# Replacements in a nanobody against a collagenase-like protease

The target, a collagenase-like protease from a Bacteroidales bacterium: MFNRGFWDGYYLGRRLGEWSQRHSSSATKRKEFIGIATNYFSNLEVGEFVVQTGEINIGDEIIIMGPTTGVLETCITEIHNNHGKAEKAVKGEVFAVRVPDKIRRNDKLYKLVLNT

The starting nanobody, numbered sequentially along its chain: QVQLQESGGGLVQPGGSLRLSCAASGFTVSTYIMGWFRQAPGKEREFVAASHSFFGSTNYADSVKGRFTISTDNAKNTVYLQMNSLNSGDTAVYYCAATSRLVDLDELGENADYWGQGTQVTVSS

Modelled complex:
Amino acid sequence: MFNRGFWDGYYLGRRLGEWSQRHSSSATKRKEFIGIATNYFSNLEVGEFVVQTGEINIGDEIIIMGPTTGVLETCITEIHNNHGKAEKAVKGEVFAVRVPDKIRRNDKLYKLVLNT
Amino acid sequence: QVQLQESGGGLVQPGGSLRLSCAASGFTVSTYIMGWFRQAPGKEREFVAASHSFFGSTNYADSVKGRFTISTDNAKNTVYLQMNSLNSGDTAVYYCAATSRLVDLDELGENADYWGQGTQVTVSS
Repeated sequence: MFNRGFWDGYYLGRRLGEWSQRHSSSATKRKEFIGIATNYFSNLEVGEFVVQTGEINIGDEIIIMGPTTGVLETCITEIHNNHGKAEKAVKGEVFAVRVPDKIRRNDKLYKLVLNT
Repeated sequence: QVQLQESGGGLVQPGGSLRLSCAASGFTVSTYIMGWFRQAPGKEREFVAASHSFFGSTNYADSVKGRFTISTDNAKNTVYLQMNSLNSGDTAVYYCAATSRLVDLDELGENADYWGQGTQVTVSS
């Protein structure tokens, strides 16, 4: 179960309802810190991030968290870098993905991974 | 060598329609911000529309919203501006612009790497 009151109770249009009744399912996933947001392009609806650890791949479920932003969950469907379309982003790389709501610089980026 | 070549301008009656084309060579339009600007005599160049087809995002000036549509044909490497319900205020030279830089759509004018030579659109009765 994710903490709905983590920031100010804000929940950016993502519902956690699909989560609430599946206790064993939430116990099998964890957040892995990846990096931080470096920009948001509101007309593009695109967030820019830098990877500080690990990697991001197409298909990953991500969580963006910040004191003003609150909690935003989405899925990586496409990745953009300075060379165009990319399959992944690794440590040290800057990448951009579609993010449907405003995020702020230094918001934290996590991916959801299965517990092993 | 990069080139942007606009076409489709001309004389049209009020209420009429035109489709402008911007054929690009030297780069792939799908990963660029592409847009249209216009300049009427004695006025500053103004933003009309921009898009990024990779992200599927578009932005329009308020004065053209609902009347103009920007679109892209990636197979032809061409960007279009469909202009409907034209009025005399739409008379201008229309320019295509492009950048590979990741900036917001309303920042294209300050960040464009390439500009076309323009095509004249004249709306008169």

All structures and binding changes here are computed predictions of each variant's interface, not measurements.

## Candidate 1

Problem: Is a binder with L102->I and L105->I predicted to beat the baseline (the best design so far, here the start)?

Solution: No, it is predicted to be far worse. In the binder's CDR3, L102 rests on target F41, and L105 on target N43 and L44. With the isoleucines, no reliable pose emerges. Branching nearer the backbone may spoil the fit at either position.

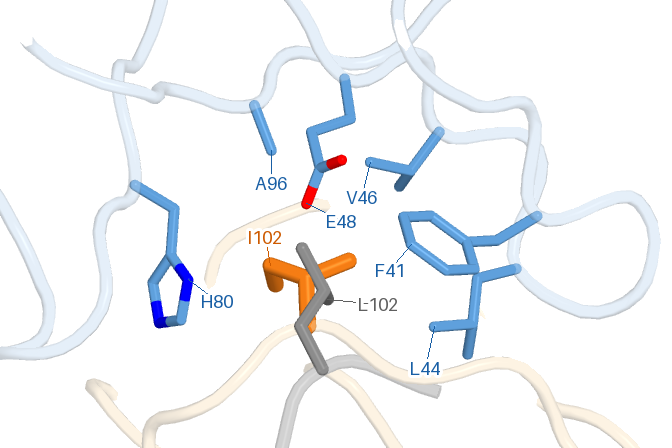
L102->I near target F41, L44 and V46, with the old side chain gray, the new one orange and target residues blue. Only one of the repeated predictions is pictured each time, with dashes for its possible hydrogen bonds; a bond that most other predictions lack is treated as absent in the text.

## Candidate 2

Problem: Would you expect H52->F with S100->L to loosen the binder's hold?

Solution: No, the predicted hold tightens, making this the baseline. In CDR2, F52 keeps the histidine's contact with target L44 and adds H80. In CDR3, L100 grazes the target's H80–G84 loop, where serine had no steady contact. Binder T31 gains a backbone hydrogen bond to H80 and packing on G84, while binder S57 loses its hydrogen bond to target R98. Added nonpolar packing plausibly helps, though neither replacement is isolated.

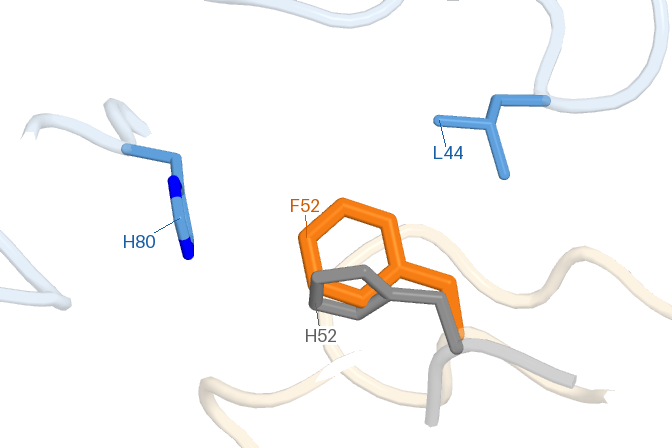
H52->F beside target L44 and H80.

## Candidate 3

Problem: Categorise F52->Q with L102->D: is the pair predicted to enhance, reduce or preserve affinity?

Solution: It sharply reduces predicted affinity, and the binder's placement becomes uncertain. Both positions supply nonpolar packing in the baseline, F52 against target L44 and H80, and L102 against target F41. An amide and a carboxylate probably suit these surfaces poorly.

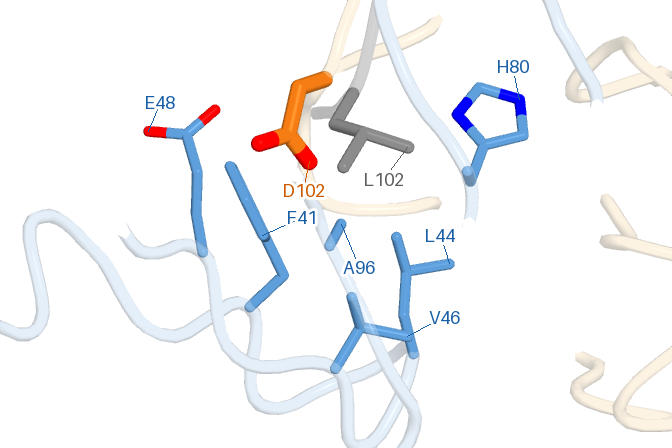
L102->D laid onto the earlier design's pose, near target F41, L44 and E48.

## Candidate 4

Problem: Were the binder to carry F54->G and L100->F, how would it fare against the baseline?

Solution: The prediction is far worse, with no dependable pose. The binder's CDR2 residue F54 lies against target E78, I79, H80 and K85, while L100 only brushes the H80–G84 loop. Glycine removes a well-engaged ring and makes the backbone more flexible, a plausible cause, although the two effects cannot be separated here.

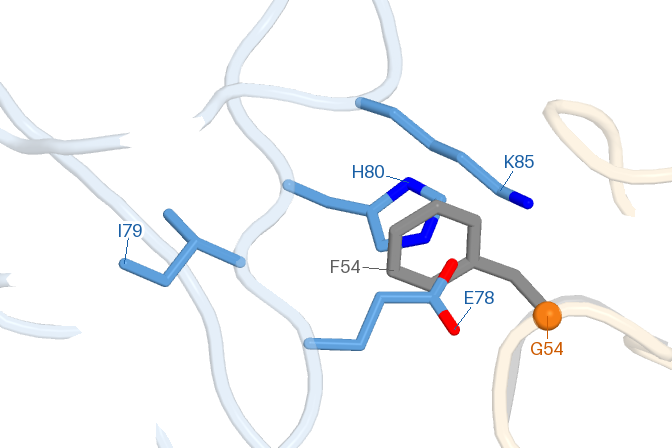
F54->G beside target E78, I79, H80 and K85.

## Candidate 5

Problem: Is the variant with F54->K and S57->R predicted to be the better binder?

Solution: No, it is predicted to be much worse. K54 stops packing on target I79 but hydrogen-bonds to H80 and the backbones of I79 and G84. Also in CDR2, R57 keeps the serine's contacts with target L44, adding a backbone partner in N43 and a salt bridge with E45. However, it brings positive charge close to target R98, and binder T31 loses its bond to H80. The new polar contacts apparently cannot offset the repulsion and the missing ring.

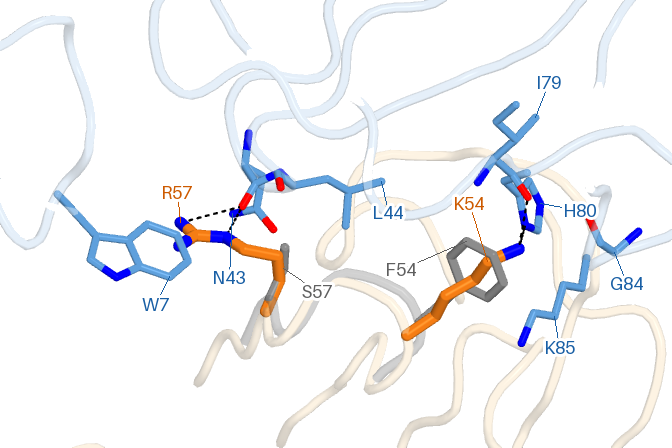
F54->K and S57->R near target N43, L44, I79, H80, G84 and K85.

## Candidate 6

Problem: Would you expect F54->I with F55->E to weaken the binder's grip?

Solution: Yes, the predicted grip weakens greatly, and no trustworthy pose remains. In the baseline, CDR2's F55 nestles among target V46, E78, H80, A96, V97 and R98. Glutamate would put charge into this partly nonpolar site, near E78, while isoleucine lacks the flat face that F54 presents to target E78–H80 and K85.

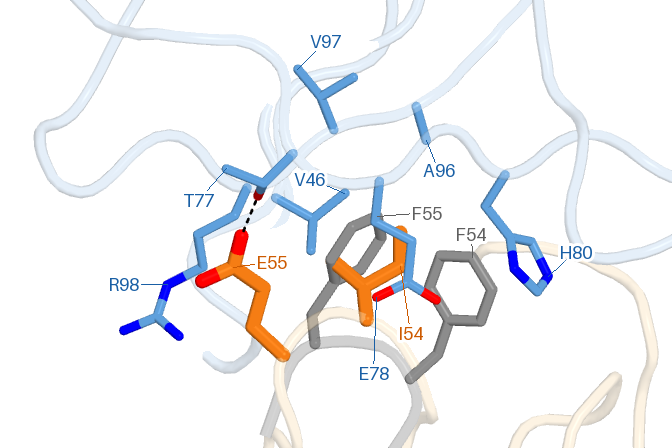
F55->E and F54->I near target V46, E78, H80, V97 and R98.

## Candidate 7

Problem: How would you categorise the predicted effect of G56->D with D104->Y on affinity?

Solution: Strongly affinity-reducing in the prediction, which finds no convincing pose. The binder's CDR3 residue D104 packs on target F41 and N43 and hydrogen-bonds to the backbones of S42 and N43, a role that bulky tyrosine probably cannot fill. Binder G56 has no steady target contact, but its flexibility may matter to CDR2's shape.

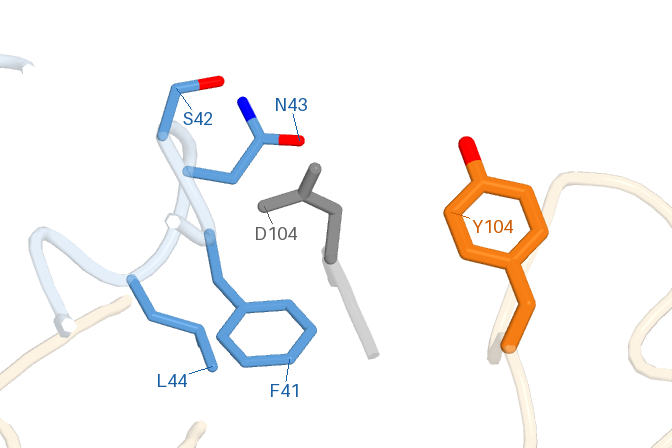
D104->Y laid onto the earlier design's pose, beside target F41, S42, N43 and L44.

## Candidate 8

Problem: How would a binder carrying F52->Q and F55->V compare with the baseline?

Solution: It is expected to fare far worse, and its pose is unresolved. Two CDR2 rings that touch target H80 disappear together. Valine is nonpolar but probably too short to span target V46, H80 and A96–R98 as F55 does.

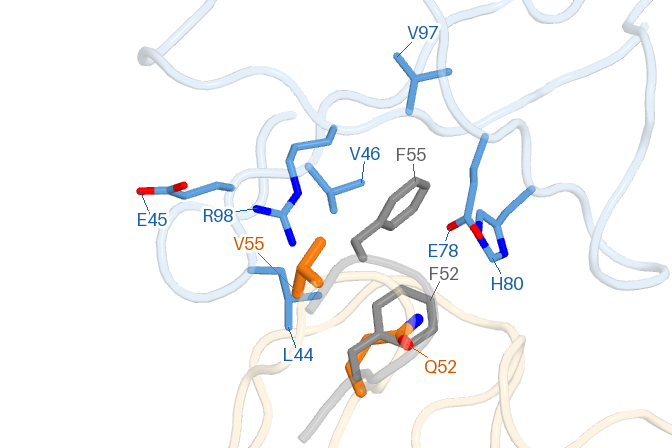
F55->V and F52->Q near target L44, V46, H80, V97 and R98.

## Candidate 9

Problem: Is F52->Q alone predicted to give a better binder?

Solution: No, it is predicted to be worse. Glutamine still touches target L44 but loses H80, and binder F55 no longer packs on target E78. The ring at 52 seems to support its neighbour as well as making its own contacts. The drop is smaller than in candidates 3 and 8, suggesting that L102->D and F55->V each add harm there.

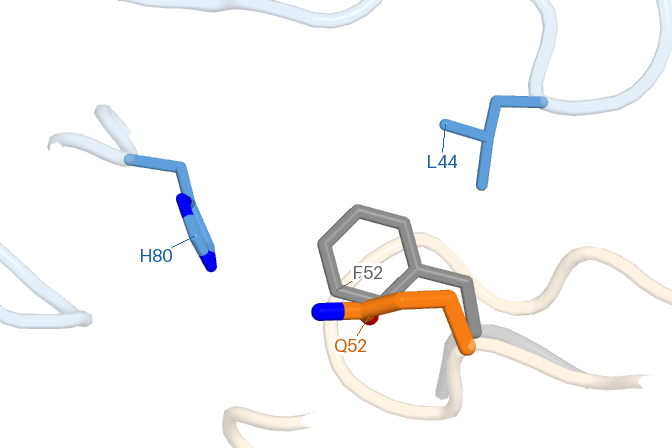
F52->Q beside target L44 and H80.

## Candidate 10

Problem: Would you expect L102->Y with D104->L to loosen the hold on the target?

Solution: Yes, the modelled hold loosens. Y102 keeps target F41, adds packing on H80 and A96, and hydrogen-bonds to H80 and the N81 backbone. L104, however, only skims F41 and cannot make the aspartate's bonds to S42 and N43. Binder N59 gains contact with target N43, while binder T31 loses G84. The missing hydrogen bonds at 104 may outweigh whatever tyrosine contributes.

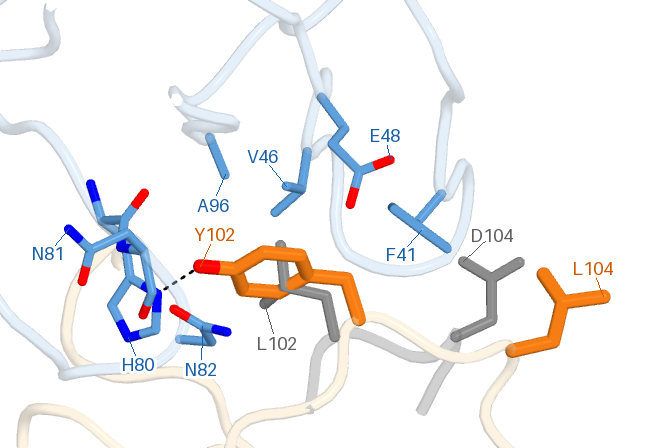
L102->Y and D104->L near target F41, H80, N81 and A96.

## Candidate 11

Problem: Categorise D104->E with L105->V by its predicted effect on affinity.

Solution: The pair enhances predicted affinity and becomes the baseline. E104 preserves the aspartate's packing and its bonds to the target's S42 and N43 backbone, and adds a hydrogen bond to S42 itself. V105 still rests on target N43 and L44, and binder N59 now packs on N43. A longer acid beside a smaller neighbour may fit this loop better, but the credit cannot be divided.

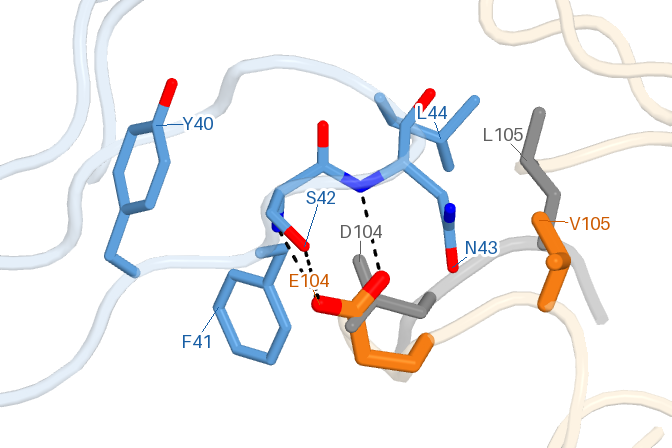
D104->E and L105->V beside target F41, S42, N43 and L44.

## Candidate 12

Problem: With F55->L and L102->G, how would the binder fare relative to the baseline?

Solution: Far worse, according to the prediction, which cannot place it reliably. Leucine keeps position 55 nonpolar but offers less surface to the target's V46, H80 and A96–R98. Glycine at 102 leaves no side chain to meet target F41. Either loss could matter.

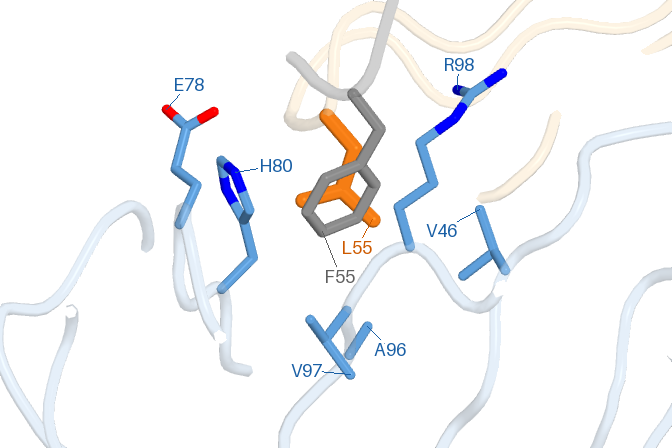
F55->L among target V46, E78, H80, A96, V97 and R98.

## Candidate 13

Problem: Is the variant with F54->Y and F55->G predicted to bind better?

Solution: No, predicted binding is far worse, without a credible pose. Tyrosine retains a ring for the target's E78–H80 stretch, whereas glycine would vacate the site between target V46 and R98. That vacancy is the likelier cause, so this says little about tyrosine alone.

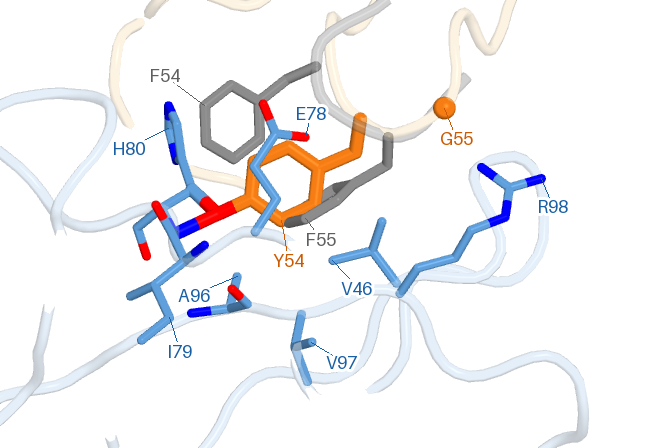
F54->Y and F55->G near target V46, E78, I79, H80 and R98.

## Candidate 14

Problem: Would you expect L100->F to slacken the binder's hold?

Solution: No, the predicted hold tightens, and this becomes the baseline. L100 by now packs on target N82 and H83, while F100 lies against H80, N82 and G84. Binder G56 and V105 also gain backbone hydrogen bonds, to target R98 and N43 respectively. The broad ring seems to seat better on this loop. That points to F54->G as the problem in candidate 4, although the baseline differs.

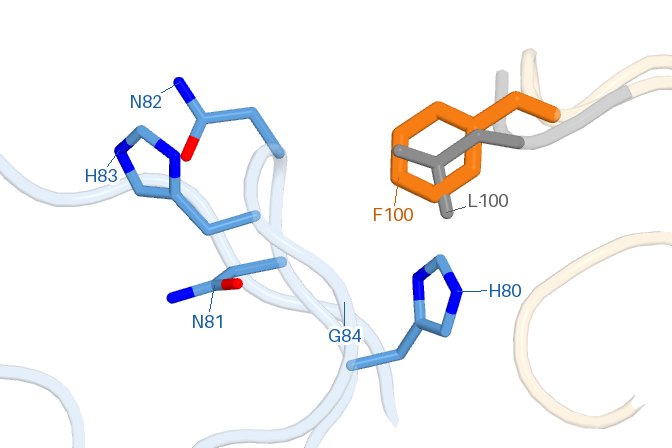
L100->F beside the target's H80–G84 loop.

## Candidate 15

Problem: Is F54->T best categorised as affinity-enhancing, affinity-reducing or affinity-neutral in the prediction?

Solution: Affinity-reducing, by a large predicted margin. Threonine keeps only target K85, giving up E78, I79 and H80. Binder T31 and V105 also lose their backbone bonds to target H80 and N43. This lone replacement suggests that F54 steadies the interface well beyond its own contacts.

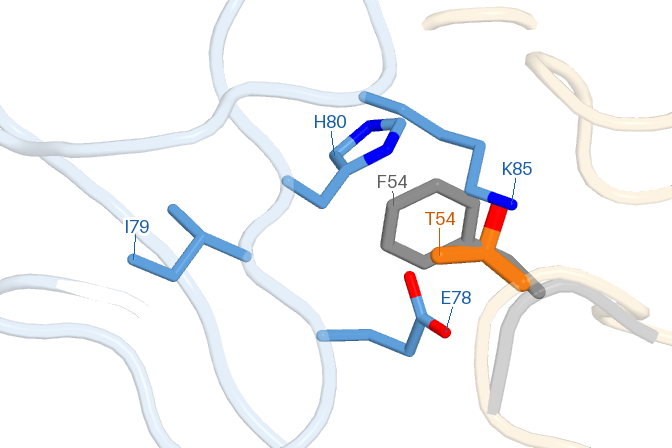
F54->T beside target E78, I79, H80 and K85.

## Candidate 16

Problem: Were the binder to carry F52->W and L102->F, how would it stand against the baseline?

Solution: It is predicted to fall far behind, with no well-defined pose. In this baseline F52 packs on target V46 and H80, and L102 on target F41. Enlarging both may crowd the interface, but no new contacts are available to confirm that.

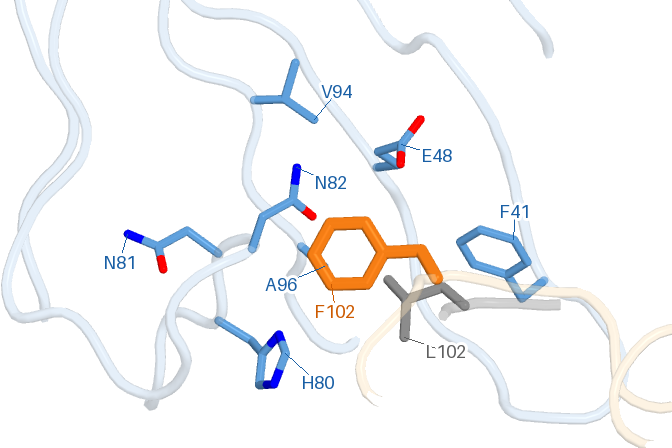
L102->F near target F41, E48, H80 and A96.

## What this target wants from a binder

The best design is candidate 14, predicted with a confident interface to bind far better than the start. It carries H52->F, S100->F (by way of leucine), D104->E and L105->V.

Its sequence: QVQLQESGGGLVQPGGSLRLSCAASGFTVSTYIMGWFRQAPGKEREFVAASFSFFGSTNYADSVKGRFTISTDNAKNTVYLQMNSLNSGDTAVYYCAATFRLVEVDELGENADYWGQGTQVTVSS

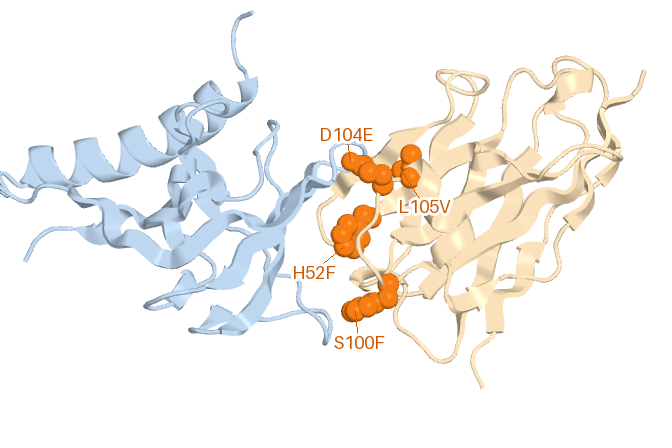
The final complex, with the target pale blue, the binder pale orange and side chains that differ from the start as orange spheres.

The predictions favor phenylalanines at binder positions 52, 54, 55 and 100, all packing around target H80. Single replacements support the rings at 52, 54 and 100. F55 has the widest contacts, reaching target V46 and A96–R98, and every variant lacking it does far worse, though always with a second replacement.

Along the target's F41–L44 stretch, the predictions favor leucine at binder position 102 against F41, an acid at 104 to hydrogen-bond with S42 and N43, and a compact nonpolar residue at 105. Glutamate with valine is the best pairing tried at 104 and 105. Binder S57 and N59 add bonds to this stretch's backbone.

The predictions argue against small or charged substitutes for the rings, and against losing the acid at 104. More tentatively, they discourage positive charge near target R98 and enlarging 52 and 102 together. New hydrogen bonds do not guarantee a predicted gain when they displace established contacts.